The target is a RidA family protein from Rhodospirillales.

Target sequence: MDRDGSNGEGDPGGWWGNGARTLLAGSAGAPDRRWVFVSGTSGFDAERRMMAGDVEEQARQTLRNIRRTLRRSEADLSDVVRMRVYLADAADFPRVQPILAEEFRDRPPVGTTMVCPLADPGVRIEIEVTARC

Starting minibinder sequence: SVLEFVIEDPGDLQIPFEGVVLNLTVPNDPDGDEFIFIFNNQEAGDAIIVTVRKLPDGRFHVRVRRD

Backbone model:
Amino acid sequence: MDRDGSNGEGDPGGWWGNGARTLLAGSAGAPDRRWVFVSGTSGFDAERRMMAGDVEEQARQTLRNIRRTLRRSEADLSDVVRMRVYLADAADFPRVQPILAEEFRDRPPVGTTMVCPLADPGVRIEIEVTARC
Amino acid sequence: SVLEFVIEDPGDLQIPFEGVVLNLTVPNDPDGDEFIFIFNNQEAGDAIIVTVRKLPDGRFHVRVRRD
């Protein structure tokens, strides 16, 4: 019993992450040590089983989908450190930017936005995030 | 279903799982204990989750599951 198997899934932080300057919460002995990588995510509304409507609705739904995904691994949007945004149409940038800026106002990630064809013609925006927690 | 195995070193992995091949890179981060890769299925609303956890002996445990 050399490691904390008895405490379940959420207990490995004590000795796994010693010494990192990126420690959160000020704990020198129990720092966060998780990277969460989420593949490109769209605004598909799983409850309605359809893509959300216009690009603004898709952007908001995409953020909800990403938040839900991050919470599967005990992370949240506030833990996002890098973001890549893919837009189908450059004209949509002014409509999307305020939505992203509002969500990340307090802790903006390093990010890139580009315009490119997306694999599904109904998709107007796709977002890829990386979180550190 | 669940797939589990151990790797010796960080780096590139290509994992066949339930009809697809998952491509990921485990960072060589001496301060990182756990690396989680989430491959969302946008239309179905589920995901394939790969959890890579550093073991005490320096190897890495890999678990792949659909969630």
């Amino acid at each position: 019993m050399d490691r904390d198997g008895s405490n379940g899934e959420g207990d490995p932080g004590g000795w796994w992450g010693n010494g990192a300057r990126t420690l959160l919460a000020g704990s020198a002995g129990a720092p966060d040590r998780r990277w969460v990588f989420v593949s490109g995510t769209s605004g598909f509304d799983a409850e309605r089983r359809m893509m959300a409507g216009d690009v603004e609705e898709q952007a908001r739904q995409t953020l909800r989908n990403i938040r839900r995904t991050l919470r599967r691994s005990e992370a949240d949007l506030s833990d996002v450190v890098r973001m890549r945004v893919y837009l189908a149409d450059a004209a949509d940038f002014p409509r999307v930017q305020p939505i992203l800026a509002e969500e990340f106002r307090d802790r903006p990630p390093v990010g890139t936005t580009m315009v490119c064809p997306l694999a599904d013609p109904g998709v107007r925006i796709e977002i890829e995030v990386t979180a550190r927690c | 279903s669940v797939l589990e195995f151990v790797i010796e070193d960080p780096g590139d992995l290509q994992i066949p799982f339930e009809g697809v091949v998952l491509n990921l890179t485990v960072p060589n981060d001496p301060d990182g204990d756990e690396f989680i890769f989430i491959f969302n299925n946008q239309e179905a609303g589920d995901a394939i989750i790969v959890t890579v956890r550093k073991l005490p002996d320096g190897r890495f445990h890999v678990r792949v599951r659909r969630d």

All structures and binding effects described here come from computation, not from experiment.

## Variant 1: I38V and G45V

What happens when I38V and G45V put valine into two binder strands?

Result: The variant ranks about level with the starting design, which remains the current lead. Val38, a carbon shorter than isoleucine, keeps the backbone hydrogen bonds to target Phe37 and Ser39 but no longer reaches target Val36. Val45 gains a contact with target Ala46, while binder Gln42 loses hydrogen bonds as the pose shifts. Gains and losses may cancel.

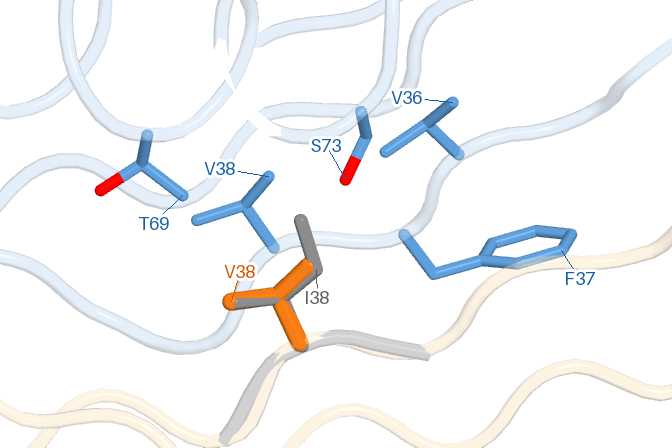
I38V with the old binder overlaid on the new pose, showing the old side chain in gray, the new in orange, and target residues including Val36, Val38 and Thr69 in blue. The close-ups each come from a single predicted structure, whose polar contacts are dashed; a bond that most other predictions lack is treated as absent in the text.

## Variant 2: E43F

How does E43F, an aromatic ring in place of a loop glutamate, affect binding?

Result: Predicted binding is essentially unchanged, and the substitution is not kept. Like the glutamate, Phe43 only grazes target Phe44, so the rings never pack closely. The binder shifts, and its Gln42 stops packing against target Thr41 and Ser42.

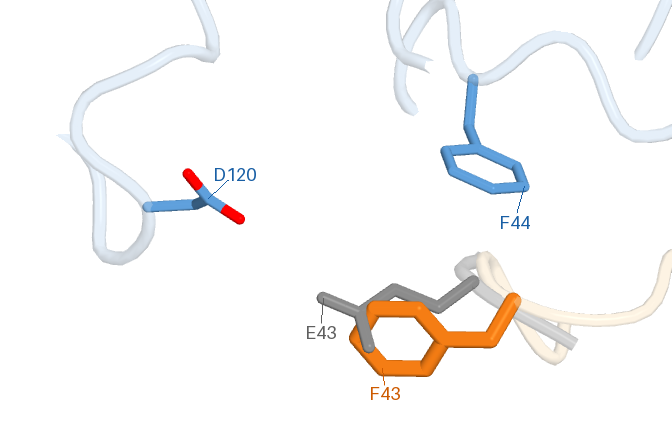
E43F beside target Phe44 and Asp120.

## Variant 3: P56W

What does P56W do by swapping a loop proline for tryptophan?

Result: The ranking hardly moves, so the current lead stays. Pro56 has no lasting contact with the target, whereas Trp56 rests against target Gly17 in a shifted pose. That extra contact appears to add little.

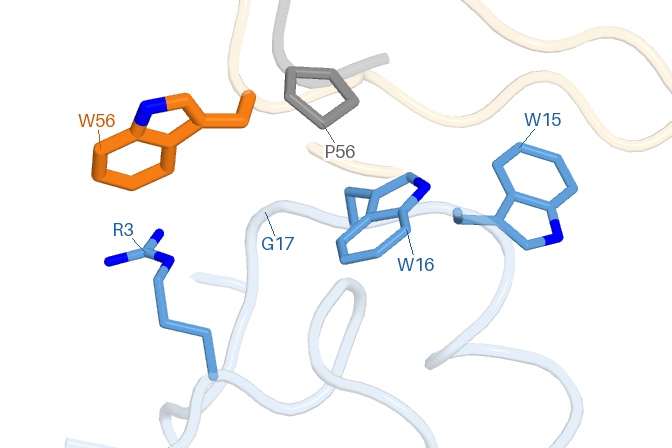
P56W with target Arg3, Trp15, Trp16 and Gly17.

## Variant 4: I36Y

How does the binder's fourth strand respond to I36Y?

Result: This variant is predicted to bind more weakly and is dropped. Ile36 lies against target Arg34, Val36 and Ser73, while its backbone pairs with target Trp35 and Phe37, as neighboring strands do in a β-sheet. Tyrosine may be too bulky here, but the variant cannot be placed reliably on the target, so its contacts are unknown.

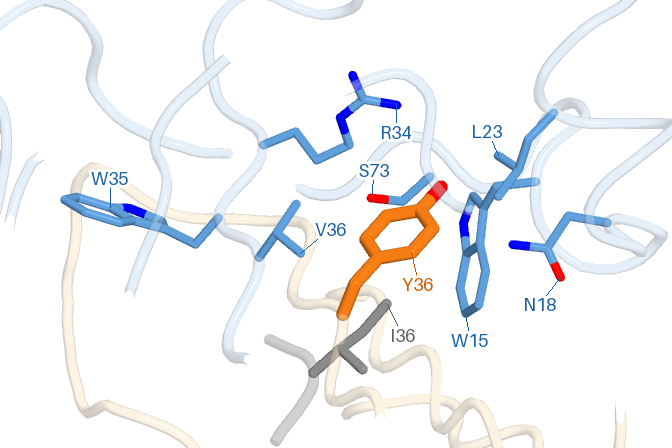
I36Y among target residues including Arg34, Trp35, Val36 and Ser73.

## Variant 5: E43R and L55D

What follows when E43R reverses a loop charge and L55D adds an acid to the fifth strand?

Result: The pair ranks about the same as the current lead and is not adopted. Where Glu43 only brushes target Phe44, Arg43 forms a salt bridge with target Asp120. Binder position 55 has no steady target partner either way. Exposed salt bridges often contribute little because water competes for the charges, which may apply here.

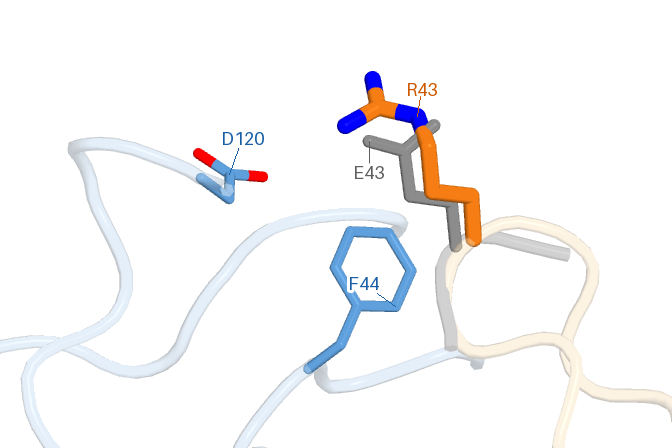
E43R near target Phe44 and Asp120.

## Variant 6: E43D and K54E

Does it matter if E43D shortens the loop acid while K54E flips a fifth-strand charge?

Result: Predicted affinity stays much the same, and the current lead stands. Neither position engages the target closely, before or after. As the pose shifts, binder Pro27 leaves target Phe37 and binder Asp29 loses its hydrogen bond to target Trp35. Binder Asp33 gives up a backbone bond to target Arg33 but gains contacts with target Trp35 and Arg132, perhaps compensating.

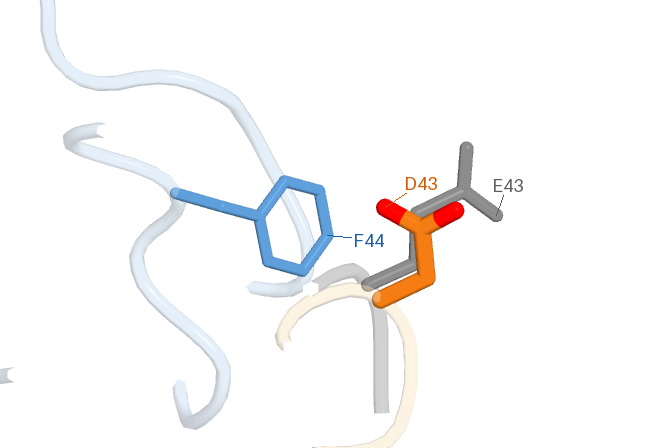
E43D and target Phe44, with the old binder overlaid on the new pose.

## Variant 7: N40P

What is the effect of N40P, a proline toward the end of the fourth strand?

Result: The variant is predicted to bind far more tightly and becomes the current lead. Asn40 hydrogen-bonds to target Ser39, Thr41 and Thr69, whereas Pro40 packs against target Val38. The binder resettles, losing some other contacts but bringing its Gln42 onto target Phe44 and its Ala47 onto target Arg72.

Proline's nonpolar ring may suit the valine surface, and its restricted backbone may hold the next loop in a useful shape. Hydrogen bonds are not automatically worth keeping, since polar groups must shed water to make them.

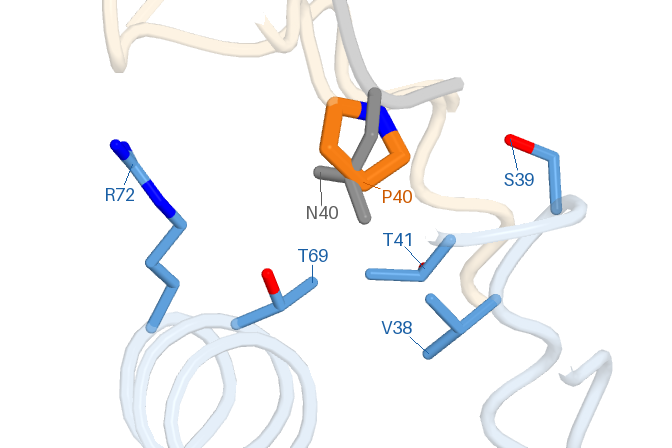
N40P with target Val38, Ser39, Thr41, Thr69 and Arg72.

## Variant 8: P27M and I36N

How do P27M in a loop and I36N in the fourth strand fare together?

Result: They rank far lower than the current lead and are discarded. Met27 still touches target Phe37, and Asn36 keeps the backbone pairing and the contacts with target Val36 and Ser73. Binder Glu34, however, loses a backbone bond to target Arg33. A polar amide against a valine is a plausible cost, as is losing proline's rigidity, but the two cannot be separated.

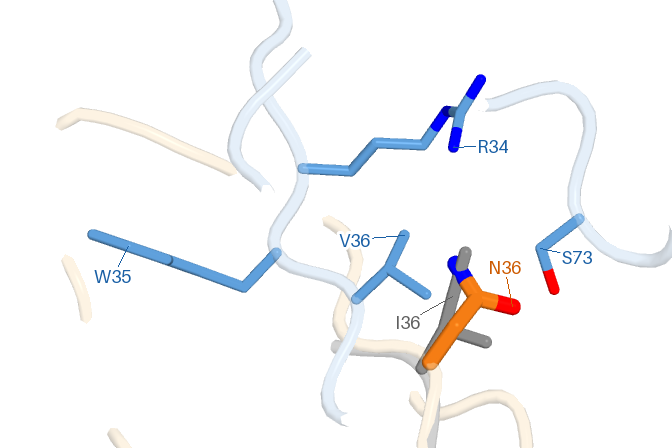
I36N with target Arg34, Trp35, Val36 and Ser73, the old binder overlaid on the new pose.

## Variant 9: K54R and D67W

What comes of pairing the conservative K54R with D67W at the binder's C-terminus?

Result: This variant ranks higher, and both substitutions join the current lead. Asp67 holds target Arg72 through a salt bridge and a backbone hydrogen bond; Trp67 packs against it instead, while binder Gly45 and Ala47 lose touch with it. Position 54 makes no steady target contact as lysine or arginine. Tryptophan's broad ring often pairs well with arginine, making it the likelier contributor, though neither substitution is tested alone.

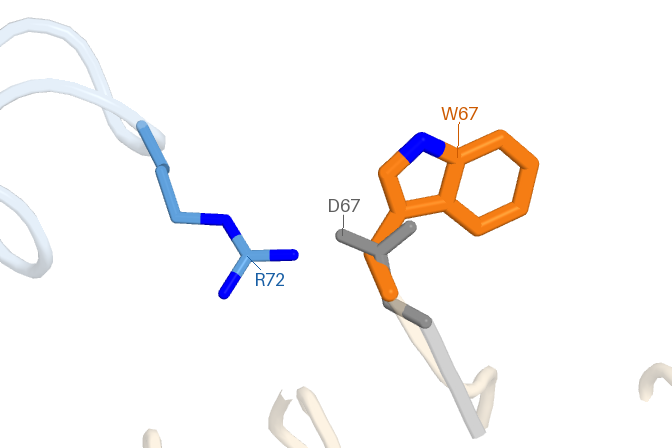
D67W beside target Arg72.

## Variant 10: E43L and W67Y

What if E43L makes the loop more hydrophobic and W67Y changes the terminal ring?

Result: Binding is predicted to be weaker, so neither is kept. In the current lead, Glu43 packs against target Phe44, close to the like charge of target Asp120. Leu43 keeps that packing. Tyr67 makes a backbone hydrogen bond to target Arg72 instead of packing on it, and binder Ile49 moves against that arginine. Losing tryptophan's surface may hurt, but the leucine could also be responsible.

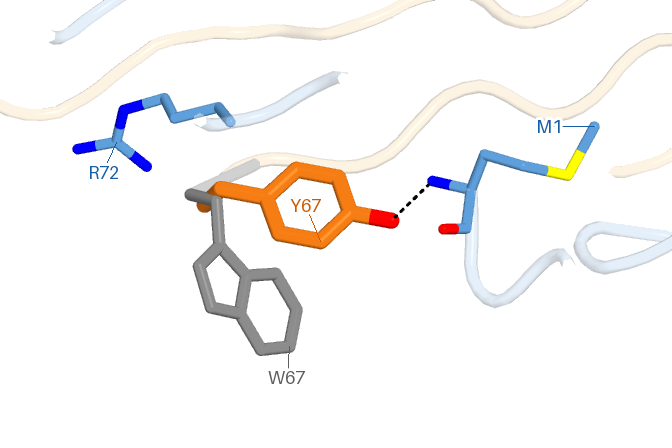
W67Y with target Met1 and Arg72, the old binder overlaid on the new pose.

## Variant 11: E43W

How does E43W alone compare with the current lead?

Result: It ranks lower, and Glu43 stays. Trp43 packs against both Phe44 and Asp120 of the target and removes the close approach of two negative charges. These changes look favorable, so the contacts do not explain the outcome.

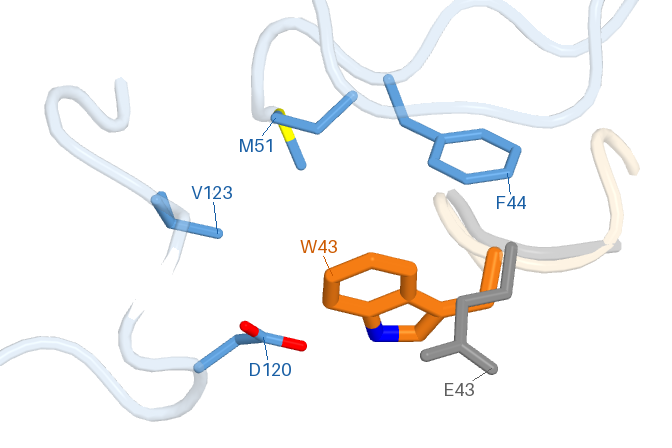
E43W with target Phe44, Met51, Asp120 and Val123, the old binder overlaid on the new pose.

## Variant 12: E34D and D57E

What happens when E34D and D57E alter side-chain length while preserving charge?

Result: The variant is predicted to bind far more weakly and is set aside. Glu34, in the fourth strand, forms a salt bridge with target Arg34 and backbone bonds with target Arg33 and Trp35. Asp34 still touches Arg34 but loses the salt bridge and the bond to Arg33. Binder Pro27 and Asp29 also lose contacts, while binder Asp33 gains some. Loop position 57 has no steady target contact in either form, so the shorter reach at 34 is the more probable cause.

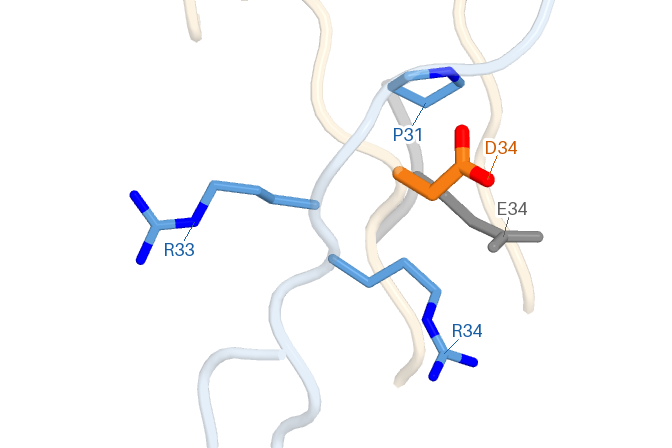
E34D with target Pro31, Arg33 and Arg34.

## Variant 13: F35W

Does enlarging a fourth-strand aromatic with F35W make a difference?

Result: The ranking is about the same, and the current lead keeps Phe35. Either ring packs against the target's Trp35, and binder Ile38 gains a backbone hydrogen bond to target Ser39. The site seems to accept the larger ring without rewarding it.

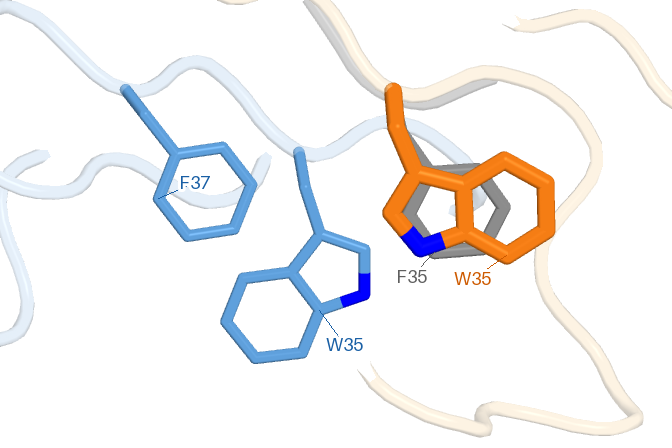
Binder F35W beside the target's Trp35 and Phe37.

## Variant 14: F35L and I36P

What do the adjacent substitutions F35L and I36P do to the same strand?

Result: The variant ranks far lower and is not carried forward. Phe35 and Ile36 pack against target Trp35 and Val36 respectively, but their replacements yield no trustworthy pose to compare. Proline lacks the backbone NH used in strand pairing, so it probably disrupts position 36, which, unlike position 40, lies within the paired stretch. Losing the ring at 35 may add to the cost.

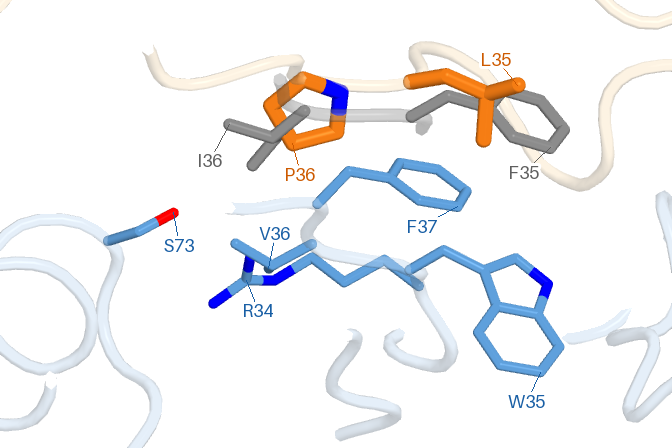
I36P and F35L with target Arg34, Trp35, Val36, Phe37 and Ser73.

## Variant 15: G32A

What does G32A change by adding a methyl group to the loop before the fourth strand?

Result: The design is predicted to bind more tightly and takes over as the current lead. Gly32 only skims target Arg33, and Ala32 makes similarly faint contact with target Arg33, Trp35 and Arg132. In the shifted pose, binder Asp31 gains a backbone hydrogen bond to target Arg132. Alanine is less flexible than glycine, so the benefit may come from steadying the loop.

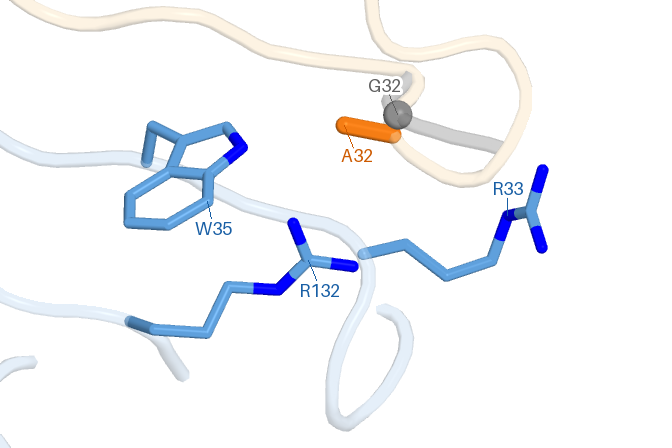
G32A with target Arg33, Trp35 and Arg132, the old binder overlaid on the new pose.

## Variant 16: R54Y

How does R54Y, an aromatic in the fifth strand, play out?

Result: It ranks lower, so Arg54 is retained. The arginine has no steady target partner, while Tyr54 packs against target Arg3. Meanwhile binder Gln42 gains a hydrogen bond to target Asn65, and binder Asp33 stops packing against target Arg33. That loss may matter, but the contacts offer no clear explanation.

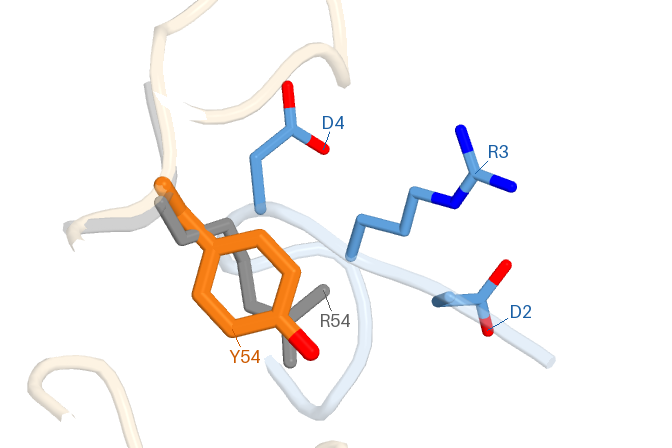
R54Y with target Asp2, Arg3 and Asp4, the old binder overlaid on the new pose.

## Variant 17: V6I

What is the effect of one extra carbon in the first strand, through V6I?

Result: Predicted binding holds steady, and the substitution is left out. The pose shifts, but neither valine nor isoleucine maintains contact with the target.

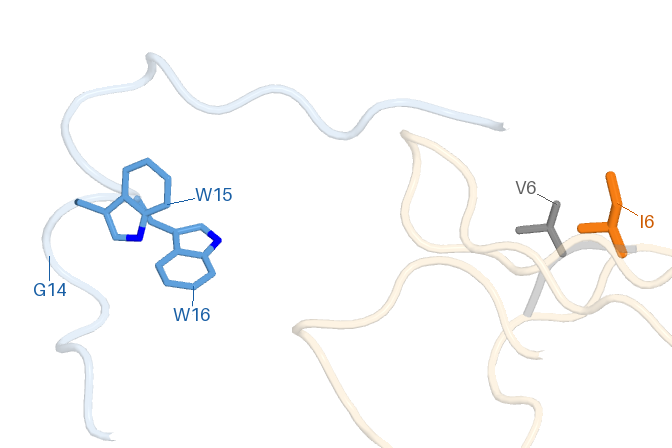
V6I with target Gly14, Trp15 and Trp16.

## Variant 18: L13I

Does moving a side-chain branch with L13I, in the second strand, alter the ranking?

Result: The variant ranks alongside the current lead, which stays in place. Although the pose moves, position 13 lies away from the target with either residue.

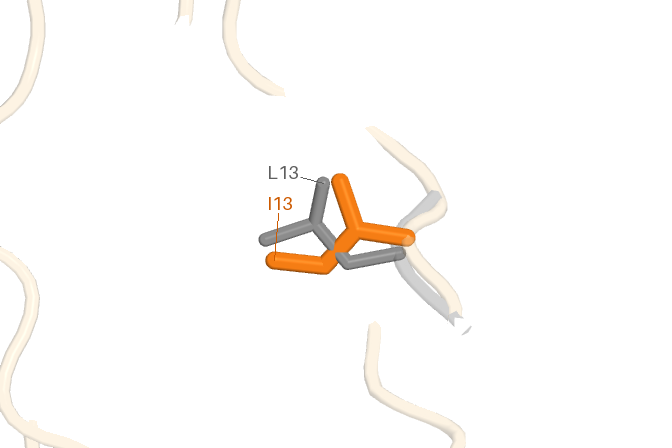
L13I, with no target residue near enough to be drawn.

## Variant 19: V6E

What happens when V6E puts a negative charge in the first strand?

Result: There is no appreciable change in predicted binding, and Val6 remains. The pose shifts, but glutamate, like valine, finds no steady partner on the target. Together with V6I, this suggests that position 6 has little role in recognition.

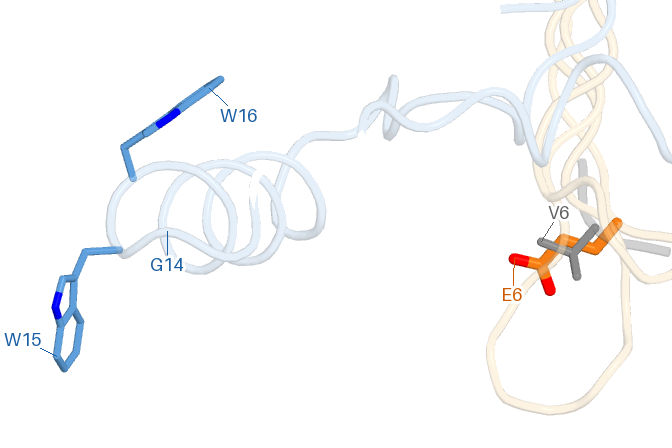
V6E with target Gly14, Trp15 and Trp16.

## What the target wants

The best design overall is variant 15, which carries G32A, N40P, K54R and D67W and ranks far higher than the start, with a confidently predicted interface.

Final sequence: SVLEFVIEDPGDLQIPFEGVVLNLTVPNDPDADEFIFIFPNQEAGDAIIVTVRRLPDGRFHVRVRRW

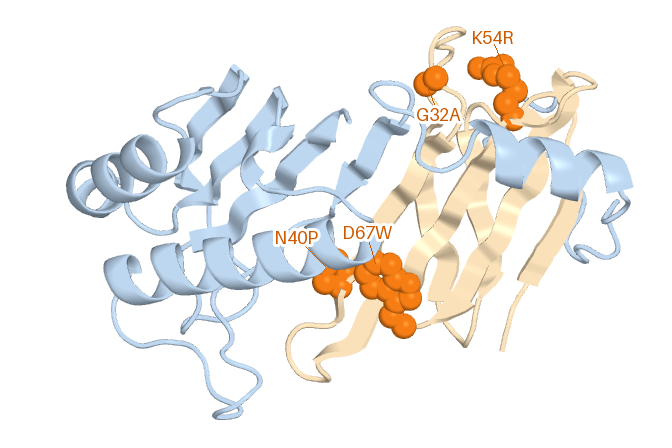
The whole final complex, with the target in pale blue, the binder in pale orange and the side chains that differ from the start as orange spheres.

Above all, the predictions favor a binder strand that pairs with the target's own, using the backbones of binder Glu34, Ile36 and Ile38 against target Arg33, Trp35, Phe37 and Ser39. Position 34 appears to need an acid long enough to bridge to target Arg34, and position 36 a branched hydrophobic residue against target Val36. Binder Phe35 and Phe37 meet the target's aromatic Trp35 and Phe37. Tryptophan is tolerated at binder position 35, as valine seems to be at 38.

At one end of this strand, the predictions favor Pro40 against target Val38, with binder Gln42 and Glu43 resting on target Phe44. At the other, they favor alanine over glycine at 32, in a loop whose aspartates meet target Arg33 and Arg132. Trp67 against target Arg72 is also favored, at least in the company of binder Arg54.

The predictions argue against tyrosine at binder position 36 and, on the evidence of paired substitutions, against asparagine or proline there or a shorter acid at 34. Large hydrophobic residues at 43 bring no predicted gain and sometimes accompany a loss, and tyrosine at 54 ranks lower despite adding a contact. The favored approach is to preserve the paired strand and its matched side chains, then refine the residues that flank it.